The target is a Roadblock/LAMTOR2 domain-containing protein from Thermoproteota.

Target sequence: MSTRLEKIEEKLRELETAVPNIEGSAVISLDGLVMASRFRSDVSEERVAAMSSALLSIAERINEELGRGDFQRALVTGRNGFIVLTPAGPDALIACICSKEAKLGMIFYELDKLSREITQIISGP

Starting minibinder: HVTRADVDRLLVRYRAVAARAIRALRRSGIDPDGSKERSLISVRDDVLARAAAMREAGAPDADTARVVEDGIRGQRLFMKLHVEP

The predicted pose of the binder on its target:
Amino acid sequence: MSTRLEKIEEKLRELETAVPNIEGSAVISLDGLVMASRFRSDVSEERVAAMSSALLSIAERINEELGRGDFQRALVTGRNGFIVLTPAGPDALIACICSKEAKLGMIFYELDKLSREITQIISGP
Amino acid sequence: HVTRADVDRLLVRYRAVAARAIRALRRSGIDPDGSKERSLISVRDDVLARAAAMREAGAPDADTARVVEDGIRGQRLFMKLHVEP
Repeated sequence: MSTRLEKIEEKLRELETAVPNIEGSAVISLDGLVMASRFRSDVSEERVAAMSSALLSIAERINEELGRGDFQRALVTGRNGFIVLTPAGPDALIACICSKEAKLGMIFYELDKLSREITQIISGP
Repeated sequence: HVTRADVDRLLVRYRAVAARAIRALRRSGIDPDGSKERSLISVRDDVLARAAAMREAGAPDADTARVVEDGIRGQRLFMKLHVEP
């Protein structure tokens, strides 16, 4: 029987297989602890988690200030690709790094699916 | 009606939960290079610093409480995923 962490790690591996152009992914806590990650060795997962947590805090404040409702997703676009942040239940955040060739519609669909799966793993028996 | 006293109680709880997570991690043996412990300490210090800055800036106590509550949940999630029996 696999642990919750092993199940989460498996889901991150499945994401990479399902979605071409994913360059890295992580499940992190809302305050910036890395729970599981799949990044190249030259990426500081700790810094990514901390920056993602800070971005979430700001995005939530903007949504509250402007009456936009609960945080659903953040997209950061750069010349060389995308970073997508999406919640996974009340306690976790998924961060995903994508190449510029990624199809955002596919990314959003697959991350919504992953979000539900991670939520079930964290909250299930 | 979140009060300053409520935030004080949450901060006491947060420090206790964070200390327990570090002790459990040390006992577990899963962190031979100490990197997980450094992450726990770094995030703990960040949460405490943010809560203090918000209070100094006069932020509503409810907003400060949410930051501390997120911290408590993060420490508990870490223990649940990495350190559970």

Every structure and binding outcome here is a computed prediction, not a measurement.

## Mutant 1: Y14F and F78L

Is the Y14F/F78L binder predicted to bind more strongly than the starting design?

Result: No, it appears to bind more weakly. Position 14, in helix 1, loses its faint touch on target D31. In helix 3, L78 keeps the contact with target M35 and adds L33, but binder R50 loses its hydrogen bond to target S57. The starting design remains the incumbent.

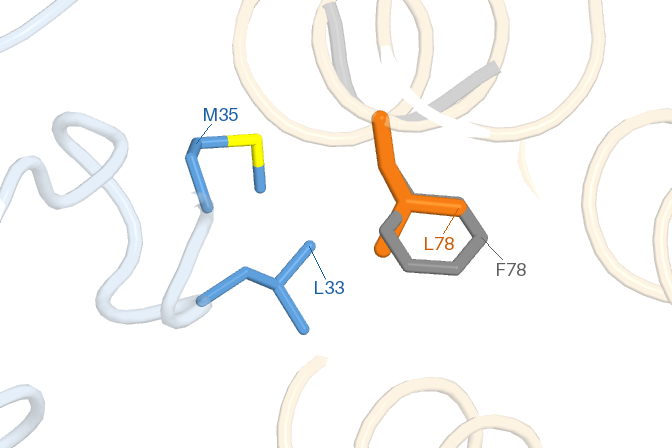
F78L beside target L33 and M35, with the old side chain gray, the new one orange and target residues blue. Each close-up shows one of several predicted models, with close polar atoms joined by dashes; the text follows the consensus of the predictions, so the two can differ.

## Mutant 2: S39H and Q75H

How do S39H and Q75H affect predicted binding?

Result: Favourably; binding improves. In helix 2, S39 only grazes the target, whereas the larger H39 lies against its L33, V34 and E46 and hydrogen-bonds to the V34 backbone. H75, in helix 3, settles onto target L33. Either ring could help by covering this hydrophobic loop. Both edits enter the incumbent.

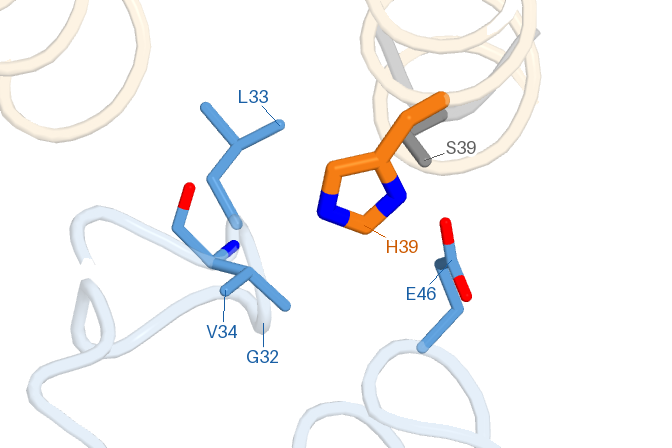
S39H with target L33, V34 and E46.

## Mutant 3: R66K and G71R

Quick check on R66K with G71R: predicted gain, loss or wash?

Result: A large loss. No reliable complex emerges. In the incumbent's helix 3, R66 forms a salt bridge with target E64, and G71 skims target D31. Arginine may be too bulky for the glycine's place, though the lysine could also be responsible.

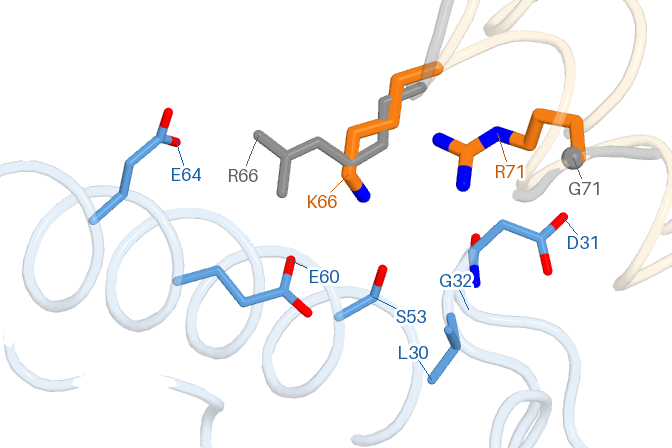
G71R and R66K near target D31, E60 and E64.

## Mutant 4: V43L and H75F

Is the predicted effect of V43L and H75F on affinity positive, negative or null?

Result: Negative. Like the residues they replace, L43 in helix 2 touches target D31 and L33, and F75 touches L33. Binder F78 even gains a contact with that leucine, so the contacts don't explain the decline.

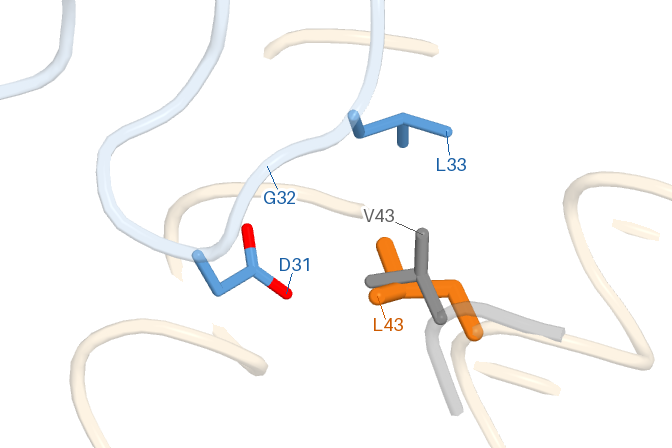
V43L beside target D31, G32 and L33.

## Mutant 5: Y14F and R73I

Is predicted binding worse or better with Y14F and R73I?

Result: Much worse. The model cannot place the binder with confidence. Isoleucine cannot make the salt bridge that R73, in helix 3, forms with target D91. Mutant 1 still docks with Y14F, which points toward R73I without isolating it.

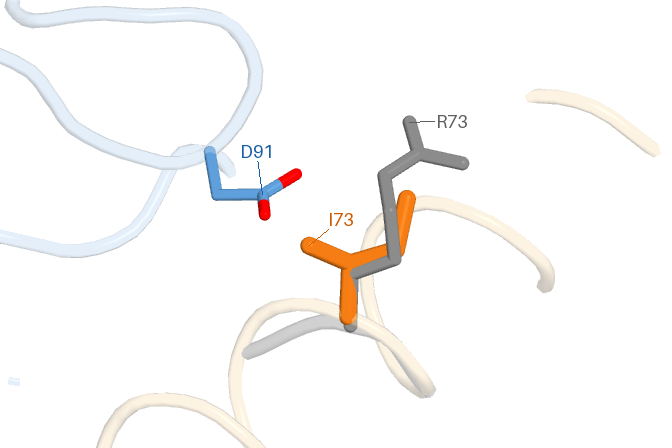
R73I by target D91, with the mutant overlaid on the incumbent's pose.

## Mutant 6: F78H and L81K

Is the F78H/L81K mutant predicted to bind more strongly?

Result: No, it appears to bind far more weakly. Its placement is uncertain. In the incumbent, F78 rests on target M35, and L81, near the end of helix 3, nestles among target R4, I8 and M35. The edits bring polarity and charge to a largely greasy patch, probably a poor match.

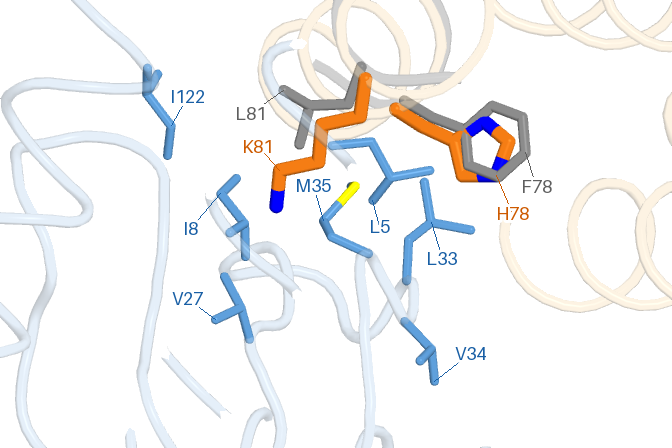
L81K and F78H overlaid on the incumbent's pose, near target I8, L33 and M35.

## Mutant 7: R50K and D70Y

What do R50K and D70Y do to predicted binding?

Result: The effect is favourable. K50, in helix 2, preserves the hydrogen bond to target S57. In helix 3, Y70 keeps the contact with target L30 and reaches E60, hydrogen-bonding to it. Tyrosine plausibly suits a leucine and a glutamate better than a short, negative aspartate does, although the edits aren't separated. Both join the incumbent.

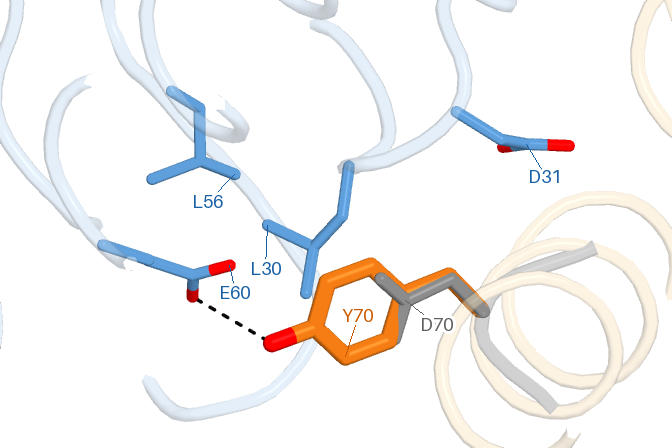
D70Y with target L30 and E60.

## Mutant 8: H75R and F78D

H75R with F78D: is the prediction a gain, a loss or a wash?

Result: A large loss. R75 leaves target L33 and only brushes D31. D78 touches target L33 and M35, but setting a carboxylate against hydrophobic side chains is likely costly. Binder H39 and V47 also lose contacts.

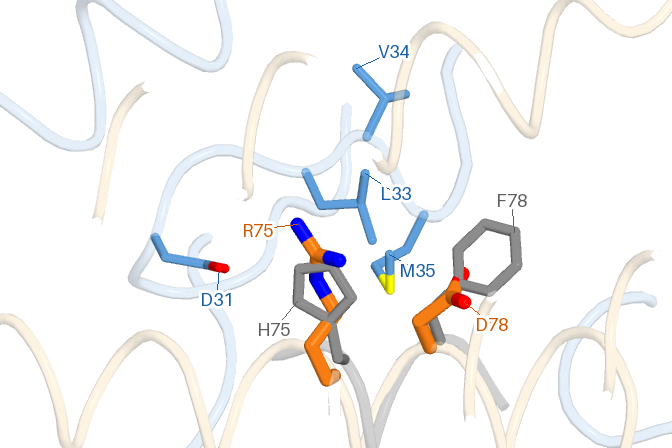
F78D and H75R around target D31, L33 and M35.

## Mutant 9: V47L and L77H

Do V47L and L77H have a positive, negative or null effect on modelled affinity?

Result: Negative. In helix 2, L47 makes less contact with target D31 than valine does. In helix 3, H77 retains the leucine's target neighbours, M35, D91 and I122, and adds a hydrogen bond to D91. Meanwhile binder F78 slips off target M35, and K80 off R4. The new bond may not repay the disturbed packing.

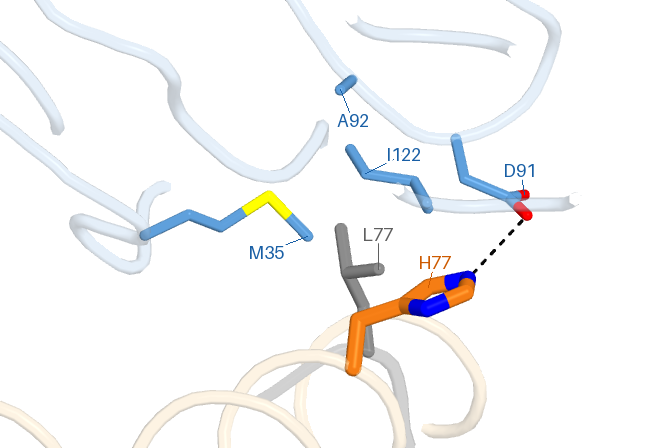
L77H among target M35, D91 and I122.

## Mutant 10: H39K and K80F

With H39K and K80F, is expected binding worse or better?

Result: Worse. K39 gains salt bridges to target E45 and E46 but abandons L33 and V34, including the backbone hydrogen bond. F80, in helix 3, removes a like-charge pairing with target R4 but forfeits the hydrogen bond to the target's I122 backbone. Better charge matching apparently doesn't cover these losses.

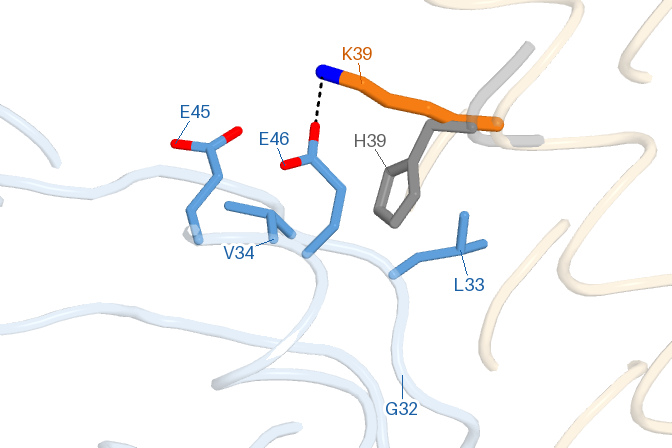
H39K near target L33, V34, E45 and E46.

## Mutant 11: R66K and L81E

Are R66K and L81E predicted to strengthen binding?

Result: No, it appears far weaker. No dependable binding arrangement is found. Glutamate would put a charge where L81 meets target I8 and M35, a likely penalty. But R66 now bridges target E60 and E64, and R66K also features in mutant 3, so it remains a suspect.

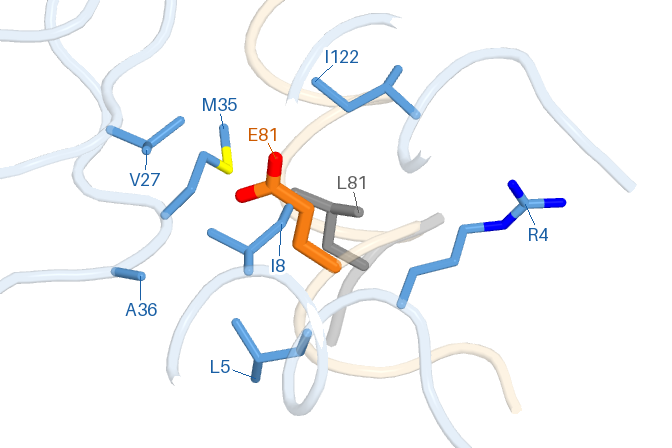
L81E overlaid on the incumbent's pose, near target R4, I8 and M35.

## Mutant 12: R73D and L77Q

How does predicted binding respond to R73D and L77Q?

Result: Very unfavourably. The binder has no convincing position on the target. R73 pairs with target D91 and hydrogen-bonds to the P90 backbone, whereas aspartate would be expected to repel D91. Glutamine also makes the contact with target M35 and I122 more polar.

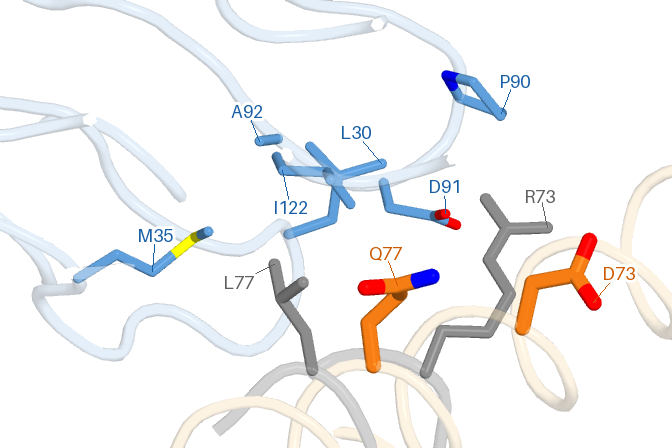
L77Q and R73D near target M35, P90, D91 and I122.

## Mutant 13: L40I and V43P

Quick check on L40I with V43P: modelled gain, loss or wash?

Result: A large loss. I40 no longer holds target L33, and P43 keeps L33 but loses D31. Binder H39 comes away from target L33 and V34 too. Proline lacks the backbone NH a helix needs, so it may distort this stretch of helix 2.

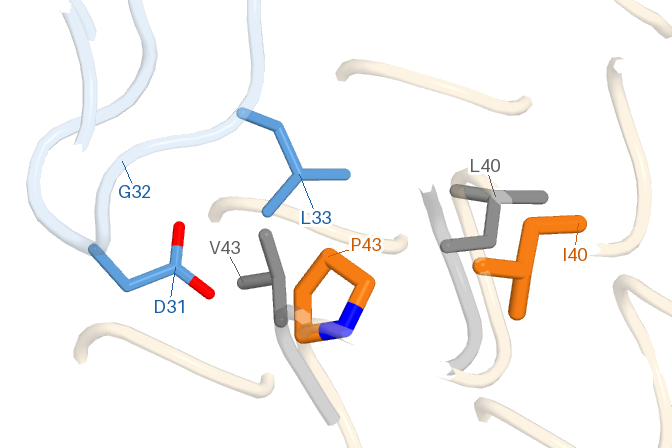
V43P and L40I beside target D31 and L33.

## Mutant 14: T64I and H75W

Is the computed effect of T64I and H75W on affinity positive, negative or null?

Result: Essentially null. Position 64, in helix 3, has no lasting target contact with either side chain. W75 lies against target L33 as histidine does, so the bigger ring seems tolerated without adding much. The incumbent stays.

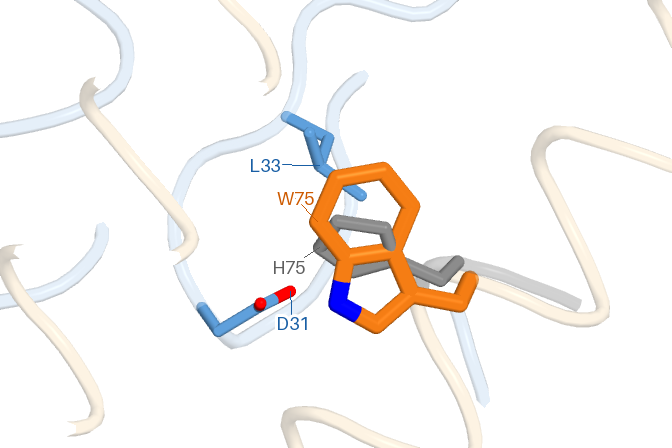
H75W next to target D31 and L33.

## Mutant 15: V43M and R66Y

Is predicted binding worse or better with V43M and R66Y?

Result: Much worse. M43 adds a contact with target G32, while binder V47 loses target D31. Y66 trades salt bridges with target E60 and E64 for a hydrogen bond to E60. Lost charge pairing, crowding at position 43, or both could be responsible.

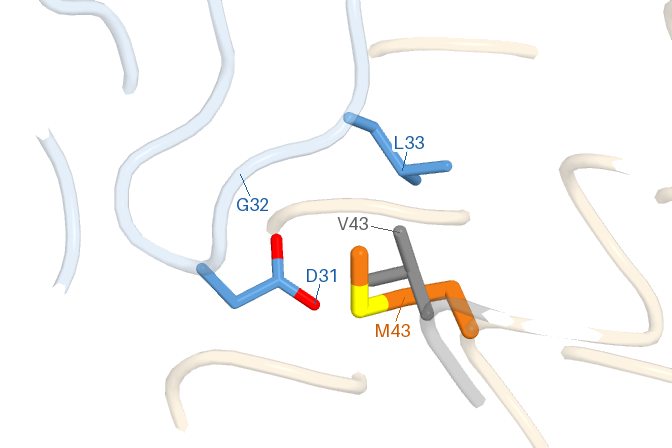
V43M against target D31, G32 and L33.

## Mutant 16: L40M and G71I

Is the L40M/G71I mutant predicted to bind more strongly?

Result: No, it appears to bind far more weakly. M40 keeps target L33, and I71 now presses on target D31. Elsewhere, binder V47 loses D31 and H82 loses its packing against target M35. As in mutant 3, a side chain at 71 may wedge the partners apart.

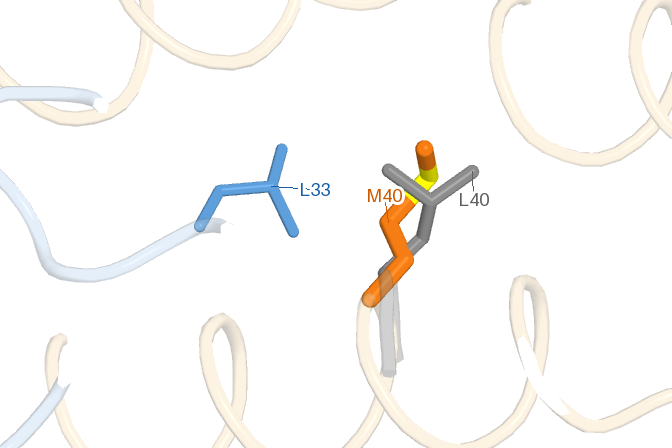
L40M beside target L33.

## Mutant 17: Y70R and H75M

How do Y70R and H75M affect predicted binding?

Result: Favourably; binding improves. R70 still lies against target L30 and replaces the hydrogen bond to E60 with a salt bridge, although binder R66 lets go of target E64. M75 offers target L33 a flexible, nonpolar partner. Both changes make chemical sense, and neither can be credited alone. Both enter the incumbent.

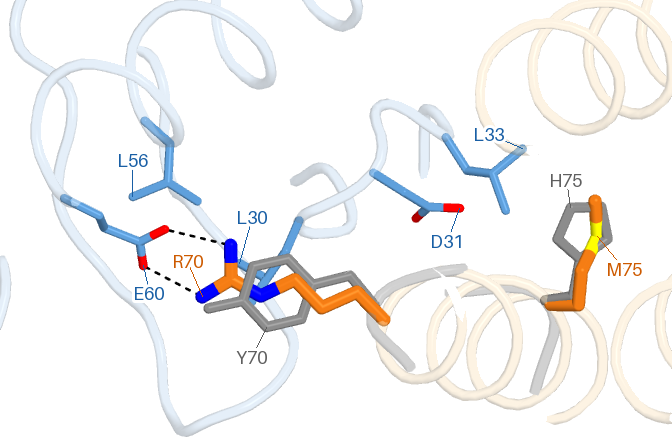
Y70R and H75M with target L30, L33 and E60.

## What this target wants

Mutant 17 is the best design overall. It carries S39H, R50K, D70R and Q75M, has a confidently modelled interface, and is predicted to bind far better than the start.

Final sequence: HVTRADVDRLLVRYRAVAARAIRALRRSGIDPDGSKERHLISVRDDVLAKAAAMREAGAPDADTARVVERGIRGMRLFMKLHVEP

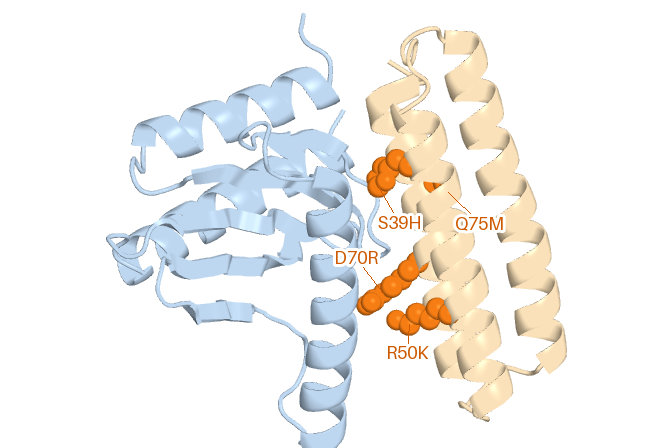
The final complex, with the target pale blue, the binder pale orange and side chains that differ from the start as orange spheres.

The predictions favor a binder that wraps the target's L30 to V34 loop. Helix 2 supplies H39, with its backbone hydrogen bond, and the aliphatic L40, V43 and V47. Helix 3 adds an uncharged side chain at 75, methionine in the best design. Further along, hydrophobic L77, F78 and L81 cover target M35 and its surroundings, while K80 and H82 hydrogen-bond to the target backbone.

Around this core, the predictions favor arginines facing acids: binder R66 and R70 toward target E60, and R73 toward target D91. Binder K50 supplies a hydrogen bond to target S57.

Since edits come in pairs, the cautions are inferences. The predictions argue against polar or charged residues at 77, 78 and 81, replacing R66 or R73, bulk at G71, and proline or longer side chains at 43. An added contact is no sure gain, especially when existing packing or backbone hydrogen bonds are lost with it.